# Mutating a minibinder against a Paenibacillus FeS cluster biogenesis protein

The target is an FeS cluster biogenesis domain-containing protein from Paenibacillus.

Target sequence: MFITFSASAARKLEPYLADGSAKLKLLHDTDRGCGMSGVPTLRLIGEPTGNDRQASGDPFTFYYEPWQEVFYEDNLRVDYNETEGSFSLRGDSQIYTSHLRFIDRVM

Starting binder: ENRFTGMTEAGMFAEKERQFRKHERLMEEMLRKNPGGAAAREIRRRFREAEIYFRAIFERLLAEHRRANQ

Modelled complex:
């Protein structure tokens, strides 16, 4: 699994990641899915757990739970719409959400 | 649109098989990194739950694909 962050997304995220104390995680939250598909969310974490797998991205590495990889395409793109103030997540064939939730509180 | 957009029905089944082979490899990797009995049981449970959920999604998308090609 690989995420390419757009220039606008990278600029938005960089201040949170600059000192290395916080890590980026992609969640597939099935507990909130009203359509049984789950809800993608980006969030900050302090330390990955044994449930987390590290993945490559450009420019950031990120973490995810490996059993959730089946729900995503191999190559993902995260963009940030500066006018709307929202992230988006898409793949080559699918837009997963135009309103990717970002949780900036480190957990 | 979805990850199977533009595929034939045979293509959809081939892609599902590829995803399940990858899913199995990831589970094996996690089991190697987490050898404790309780951890191993939790890893197997999570991967099985994700597989069941993906099968339900696949069956819905397959039915939609079949209707679109009637």
């Amino acid at each position: 699994m690989f995420i390419t962050f757009s220039a606008s997304a990278a600029r938005k995220l960089e201040p949170y990641l600059a000192d290395g104390s916080a890590k980026l995680k992609l969640l597939h939250d099935t507990d909130r899915g009203c359509g049984m598909s789950g809800v993608p969310t980006l969030r900050l974490i302090g330390e990955p757990t044994g449930n987390d797998r590290q993945a490559s991205g450009d420019p950031f590495t990120f973490y995810y739970e490996p059993w959730q990889e089946v729900f995503y395409e191999d190559n993902l793109r995260v963009d940030y719409n500066e006018t709307e103030g929202s992230f988006s997540l898409r793949g080559d064939s699918q837009i997963y959400t135009s309103h990717l939730r970002f949780i900036d509180r480190v957990m | 649109e979805n990850r199977f957009t533009g595929m034939t029905e045979a293509g959809m089944f081939a892609e599902k098989e590829r995803q399940f082979r990858k899913h199995e490899r990831l589970m094996e990797e996690m089991l190697r990194k987490n050898p404790g009995g309780a951890a191993a049981r939790e890893i197997r449970r999570r991967f099985r739950e994700a597989e069941i959920y993906f099968r339900a999604i696949f069956e819905r998308l397959l039915a939609e694909h079949r209707r679109a090609n009637q």

All structures and outcomes here are computed predictions, and none is a laboratory measurement.

## Helix 1 and the N-terminal loop

Q: Trial 1 takes the starting binder as the reference, meaning the best design so far. Its Glu29, in helix 1, forms a salt bridge with target Arg53. What happens to binding in the Glu29Ala variant?

A: Predicted binding goes down. Ala29 has no steady partner, and binder Leu26 also loses touch with target Arg53. A negative charge probably helps to engage that arginine.

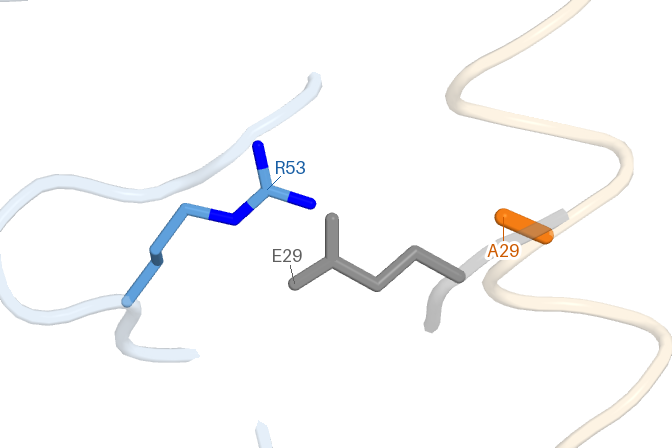
Glu29Ala beside target Arg53, with the old side chain gray, the new one orange and target residues blue. Here and below, any dashes link polar atoms that lie close in one sampled model; the text goes by what most predictions agree on, which may be fewer bonds.

Q: Binder Asn2, in the N-terminal loop, only grazes target Ser93 and Gln94. With Asn2Asp in trial 2, would the complex be more or less stable?

A: It is predicted to be far less stable. Asp2 grazes the same residues, while binder Arg3 loses contact with target Glu73. The added charge may be unwelcome, but the contacts do not explain so large a drop.

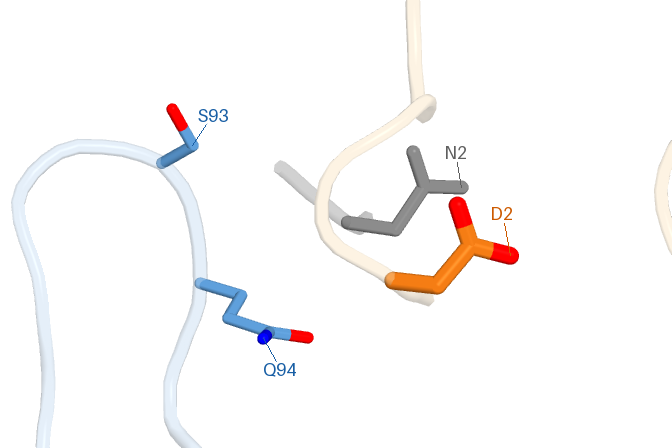
Asn2Asp near target Ser93 and Gln94.

Q: Binder Arg3 hydrogen-bonds to the backbone of target Val70 and Tyr72, rests against Glu73, and bonds to Gln94 through its own backbone. Is Arg3Leu, in trial 3, an improvement over the reference?

A: No, it is a predicted step backward. Leu3 keeps only the contact with target Glu73. The likely cost is that leucine's side chain cannot donate hydrogen bonds to backbone carbonyls.

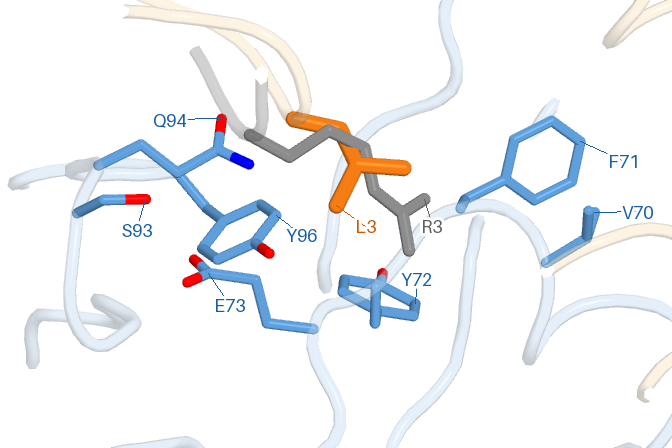
Arg3Leu with target Val70, Tyr72, Glu73 and Gln94.

Q: In helix 1, binder Leu26 lies against target Arg53 and Glu69. What does Leu26His do to binding in trial 4?

A: It greatly impairs predicted binding. His26 hydrogen-bonds to both residues, but among other shifts, binder His23 loses target Val70. The new bonds may not repay the cost of stripping water from a polar ring.

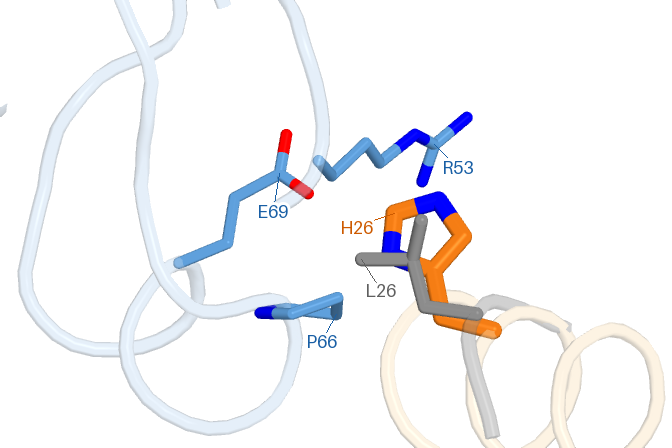
Leu26His among target Arg53, Pro66 and Glu69.

Q: One turn along, binder Met30 touches target Asn51 and Pro66. True or false: Met30Glu, in trial 5, would favor binding relative to the reference.

A: True, as modelled, and this variant becomes the reference. Glu30 keeps target Pro66 and forms a salt bridge with target Arg53, while binder Ala56 gains target Met36. Charge pairing plausibly helps, even though binder Lys33 now sits near the same arginine.

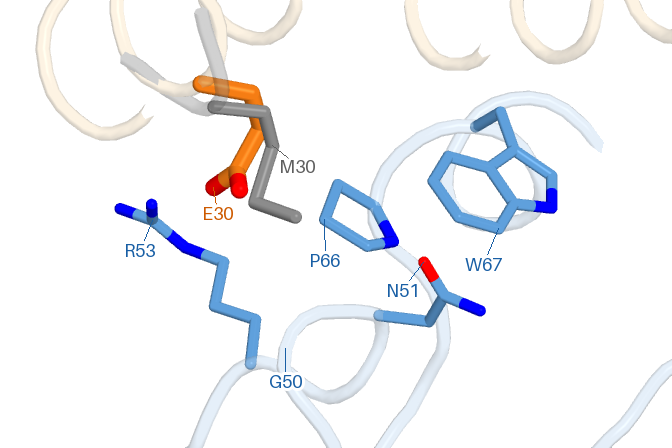
Met30Glu with target Asn51, Arg53 and Pro66.

## Both helices and the target's Pro66 to Asp74 stretch

Q: In binder helix 2, Arg46 touches target Trp67, and Phe54 touches target Val70 and Phe71. Binder Tyr53 contacts target Thr30, Met36, Ser37 and Phe71 and hydrogen-bonds to the backbone from Met36 to Gly38. How do Arg46Ala, Tyr53Thr and Phe54Tyr in trial 6 affect the thermodynamic favorability of binding?

A: Computed favorability goes down. Ala46 still meets target Trp67, but Thr53 keeps only target Phe71, and Tyr54 only target Val70. The salt bridges of binder Arg18 and Glu30 also disappear. Thinner packing may contribute, though no single mutation can be blamed.

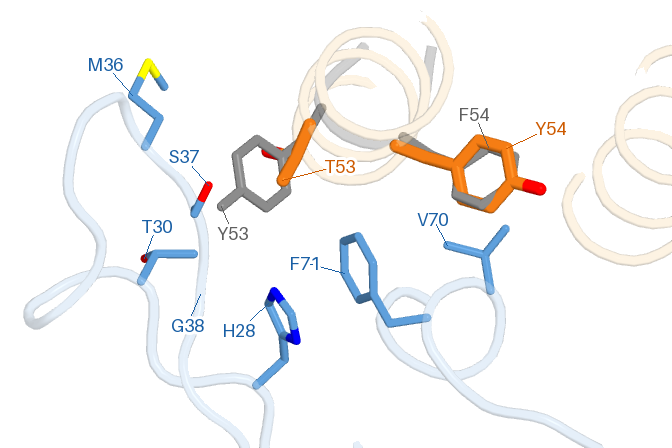
Tyr53Thr and Phe54Tyr with target Thr30, Met36, Val70 and Phe71.

Q: Binder Arg18, in helix 1, forms a salt bridge with target Asp74. What happens to binding with Arg18Ala in trial 7?

A: It is predicted to fall sharply, and the binder can no longer be placed reliably on the target. This suggests that the charge pair anchors helix 1.

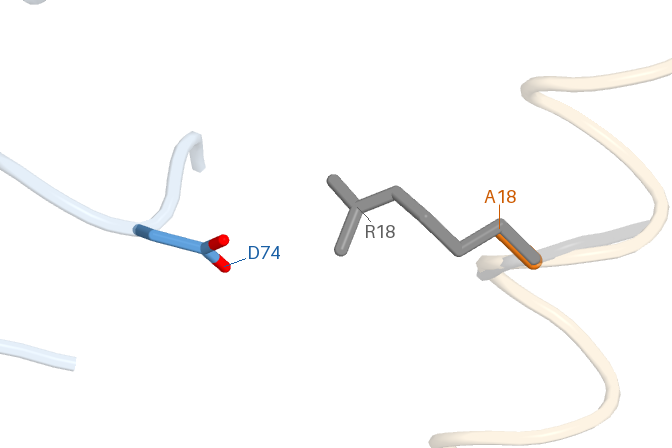
Arg18Ala laid onto the reference pose, beside target Asp74.

Q: Trial 8 combines Asn2Ser, Arg3Gln and Phe13Arg. Binder Asn2 skims target Ser93 and Gln94, binder Arg3 bonds to target Val70, Tyr72 and Gln94, and binder Phe13 in helix 1 has no steady partner. Would the complex be more or less stable?

A: The prediction is far less stable, with no dependable binding arrangement. Losing Arg3 is a plausible cause, given trial 3, but the other mutations could contribute.

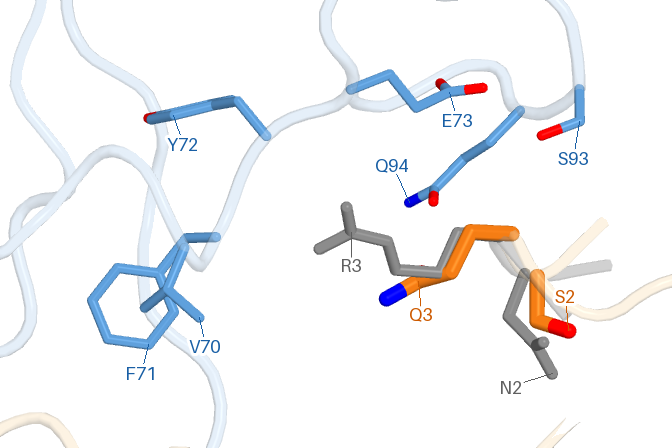
Arg3Gln and Asn2Ser laid onto the reference pose, near target Val70, Tyr72, Ser93 and Gln94.

Q: Trial 9 makes His23Ser, Leu26Asn and Phe47Val. Binder His23 meets target Trp67 and Val70, binder Leu26 meets target Glu69, and binder Phe47 meets target Pro66 and Trp67. Is this an improvement over the reference?

A: No, it is a large predicted step backward, and the binder's position becomes uncertain. Smaller or more polar side chains probably cover this largely nonpolar target helix poorly, though their separate effects are unknown.

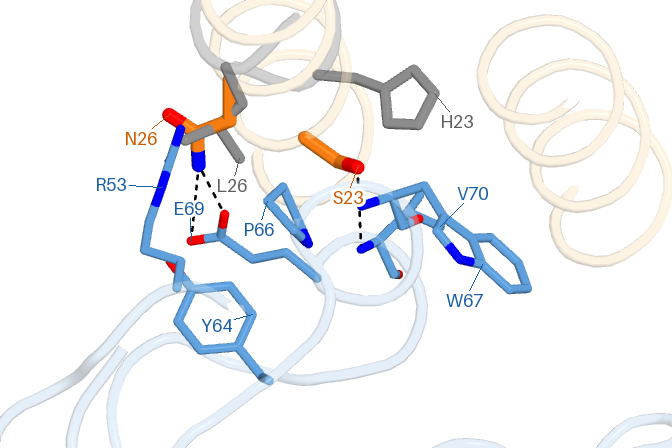
His23Ser and Leu26Asn with target Pro66, Trp67, Glu69 and Val70.

Q: Binder Arg46 and Phe47 share target Trp67, with Phe47 also reaching target Pro66, while binder Phe54 covers target Val70 and Phe71. What do Arg46Lys, Phe47Tyr and Phe54Ala do to binding in trial 10?

A: They impair modelled binding. Lys46 and Tyr47 touch only target Trp67, and Ala54 only target Val70. Binder Gln19 and Phe20 gain contacts, but binder Arg3 loses its hydrogen bonds. The combined loss of packing and loop bonds may outweigh the gains.

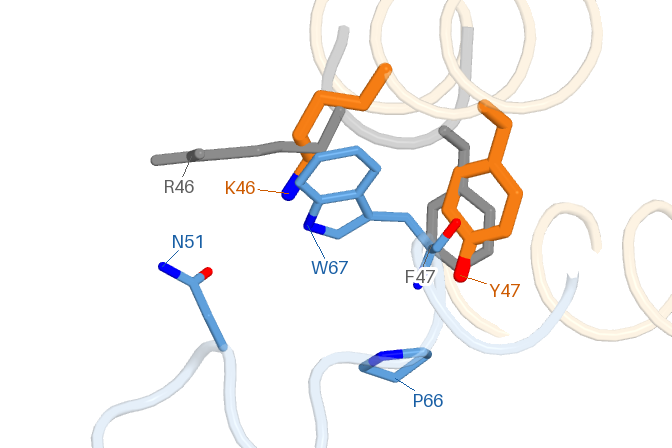
Phe47Tyr and Arg46Lys beside target Asn51, Pro66 and Trp67.

Q: Binder Leu26 touches target Glu69, binder Glu30 engages target Arg53 and Pro66, and binder Ile57 in helix 2 touches target Phe71. True or false: Leu26Val, Glu30Pro and Ile57Val in trial 11 would favor binding.

A: False; they are predicted to disfavor it. Val26 and Pro30 both touch target Pro66, the salt bridge is gone, and Val57 has no steady partner. Proline may also strain helix 1, but the trial cannot separate these effects.

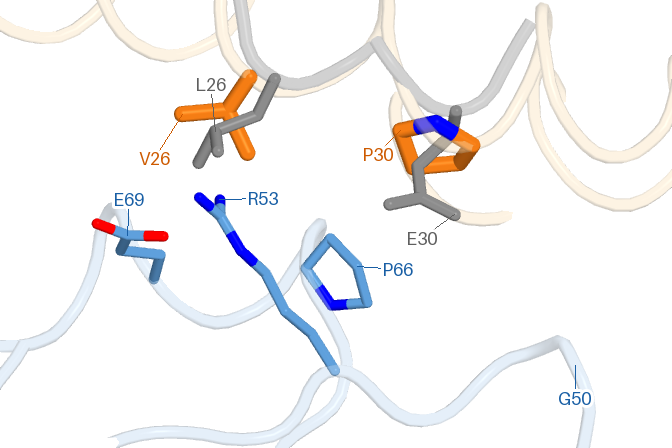
Leu26Val and Glu30Pro with target Arg53, Pro66 and Glu69.

Q: Trial 12 returns to binder Arg3, which bonds to target Val70, Tyr72 and Gln94. How does Arg3Val affect the thermodynamic favorability of binding?

A: Computed favorability drops steeply, leaving no trustworthy pose. Like leucine, valine lacks side-chain hydrogen-bond donors, and its shorter, branched shape may suit this loop even less.

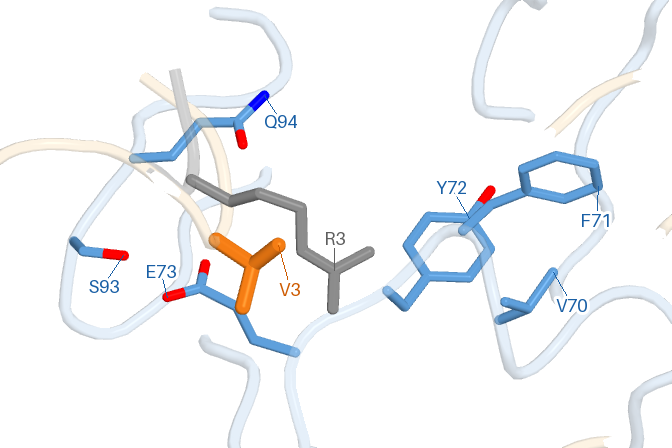
Arg3Val laid onto the reference pose, near target Val70, Tyr72 and Gln94.

## Around target Phe71 and Trp67

Q: Binder Tyr53 lies against target Thr30 and Phe71, and both touches and hydrogen-bonds to the target's Met36 loop. What happens to binding with Tyr53Met in trial 13?

A: It is expected to stay about the same, so the reference keeps Tyr53. Met53 touches target Met36 and Phe71 without the hydrogen bonds, and binder Glu30 loses its salt bridge. Nonpolar packing seems sufficient at position 53, and that bridge is apparently not always needed.

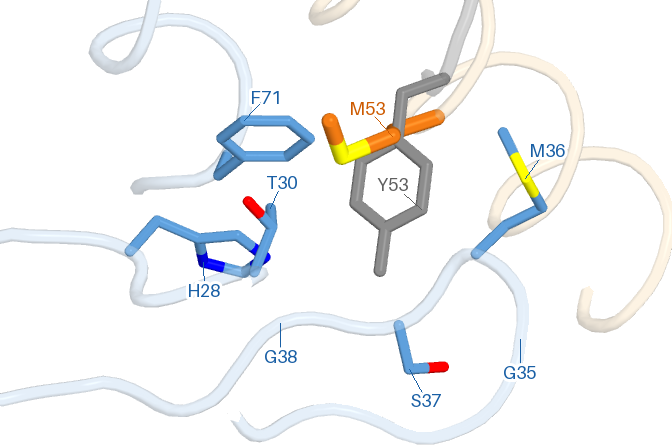
Tyr53Met with target Thr30, Met36, Ser37 and Phe71.

Q: Trial 14 combines Leu26Tyr, Tyr53Asn and Ile57Met. Binder Leu26 contacts target Glu69, while binder Tyr53 and Ile57 share target Phe71, with Tyr53 also reaching the target's Met36 loop. Would the complex be more or less stable?

A: It is modelled as far less stable, with no reliable placement from which to read contacts. Crowding at position 26 and lost nonpolar surface at 53 are both possible reasons.

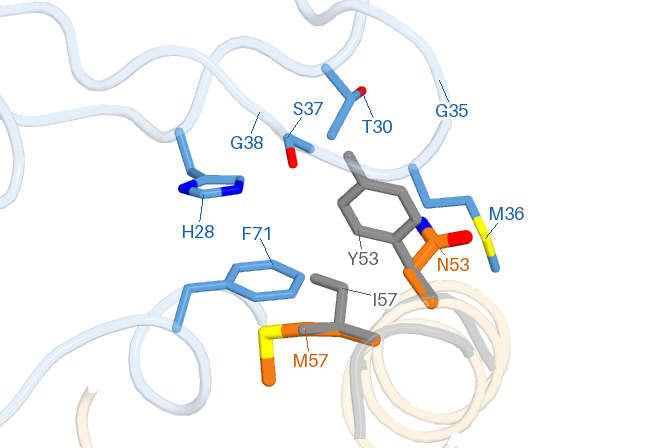
Tyr53Asn and Ile57Met laid onto the reference pose, near target Met36 and Phe71.

Q: Binder Arg18 and Glu30 pair with target Asp74 and Arg53 respectively, and binder Arg46 leans on target Trp67. Does trial 15, with Arg18Glu, Glu30Gln and Arg46Phe, improve on the reference?

A: No, predicted binding takes a large step backward, and no convincing complex emerges. Glu18 would probably repel target Asp74, consistent with trial 7, although the other mutations may add to the loss.

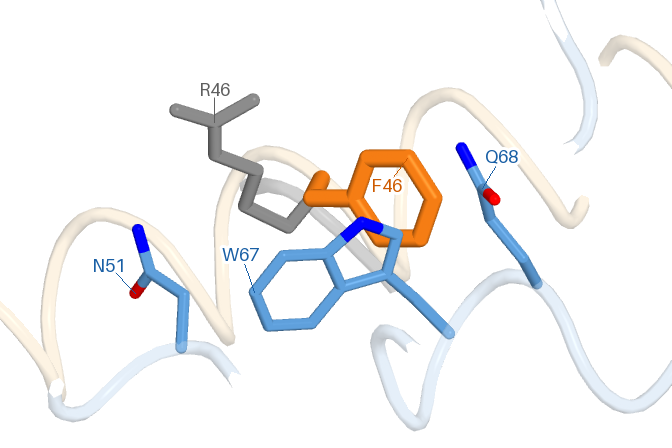
Arg46Phe laid onto the reference pose, beside target Asn51, Trp67 and Gln68.

Q: Trial 16 changes only binder Arg46, which rests on target Trp67. What does Arg46Met do to binding?

A: It impairs predicted binding. Met46 still touches target Trp67, so the contacts do not explain the decline. One possibility is that a positive charge is useful beside the aromatic ring.

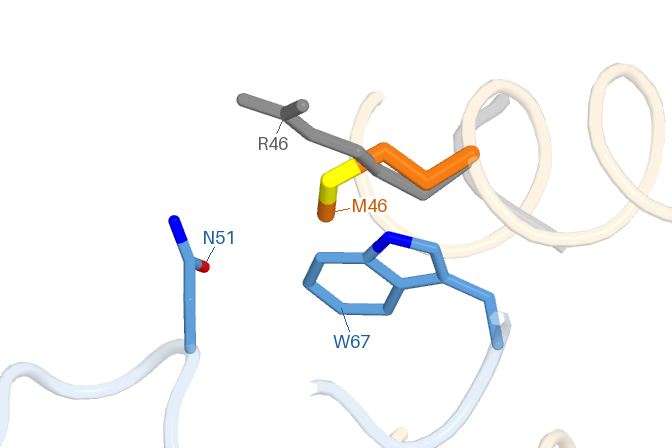
Arg46Met beside target Asn51 and Trp67.

Q: Binder Thr5, in the N-terminal loop, has no steady partner. Binder Tyr53 and Ile57 meet target Phe71, and Tyr53 also holds target Thr30 and the Met36 loop. True or false: Thr5Val, Tyr53Leu and Ile57Leu in trial 17 would favor binding.

A: True, by prediction, and all three enter the reference. The pose shifts. Val5 rests against target Ile95 and forms a backbone hydrogen bond with Ser93. Both leucines touch target Phe71, and Leu53 also touches target Thr30.

Binder Arg3 trades its earlier bonds for backbone pairing with target Ile95, binder Phe4 meets target Gln94, and binder Gln19 bonds to the backbone of target Tyr72. Strand-like pairing of the loop may explain the gain, but no mutation can be credited alone.

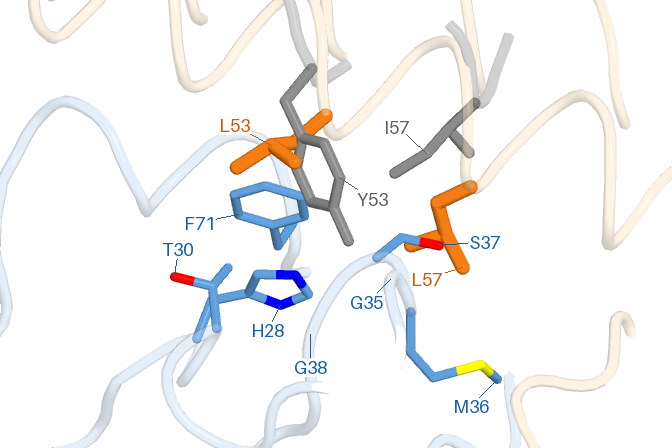
Tyr53Leu and Ile57Leu with target Thr30, Met36 and Phe71.

## Helix 1 against target Glu69 to Tyr72

Q: Binder Gln19 now hydrogen-bonds to the backbone of target Tyr72. How does Gln19Arg in trial 18 affect the thermodynamic favorability of binding?

A: Computed favorability goes up, making this variant the reference. Arg19 bonds to the backbone of target Val70 and Phe71 and to Gln94, and lies against Val70 and Tyr72. Among other adjustments, binder Lys22 swaps bonds to the target backbone for a salt bridge with target Glu69, and binder Leu57 leaves target Phe71. Arginine's reach and several donors probably let it fill much of the role that binder Arg3 held earlier.

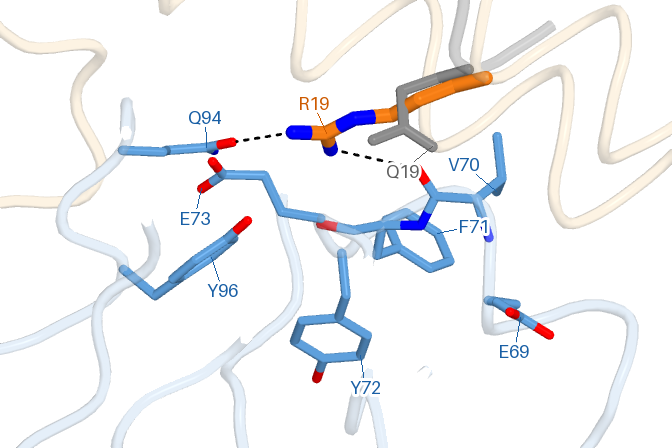
Gln19Arg with target Val70, Phe71, Tyr72 and Gln94.

Q: Binder Leu26 still sits against target Glu69. What happens to binding with Leu26Ile in trial 19?

A: Predicted binding stays about level, and the reference keeps leucine. Ile26 touches target Pro66 as well as Glu69. A nonpolar side chain of the same size seems to serve equally well.

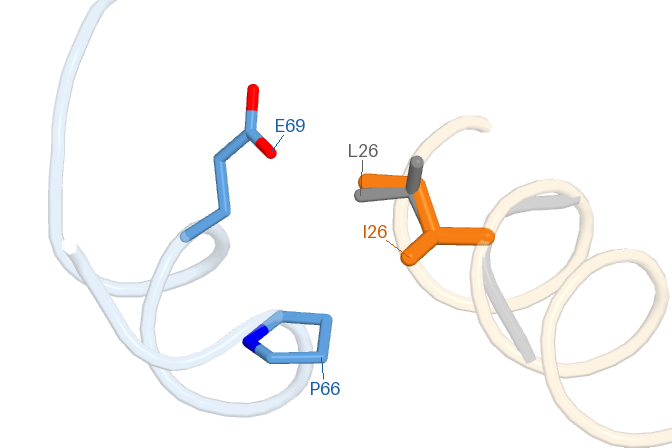
Leu26Ile beside target Pro66 and Glu69.

## The whole interface

The best design is the variant from trial 18, carrying Thr5Val, Gln19Arg, Met30Glu, Tyr53Leu and Ile57Leu. Its predicted binding is far better than that of the starting binder.

Best design: ENRFVGMTEAGMFAEKERRFRKHERLMEEELRKNPGGAAAREIRRRFREAEILFRALFERLLAEHRRANQ

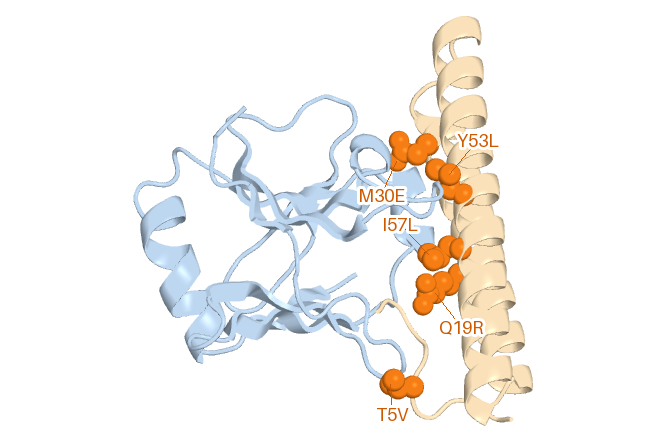
The final complex, with the target pale blue, the binder pale orange and side chains that differ from the start as orange spheres.

The predictions favor a binder that covers target Pro66, Trp67, Val70 and Phe71 with substantial side chains. Binder His23, Phe47 and Phe54 supply much of this cover, although they are changed only in combinations. Binder position 46 does better with arginine than methionine, position 26 suits leucine or isoleucine, and position 53 accepts tyrosine, methionine or, alongside other mutations, leucine.

Around this patch, the predictions favor binder Arg18 opposite target Asp74, glutamate near target Arg53, and binder Arg19 reaching the backbone of target Val70 and Phe71. In the best design, binder residues 2 to 5 also pair with the backbone of target Ser93 to Tyr96, with binder Val5 against target Ile95.

The binder changes they disfavor are removing the charge at 18 or 29, aspartate at 2, histidine at 26, and shrinking several packing residues together. Leucine and valine at 3 also fare poorly, at least in the earlier pose.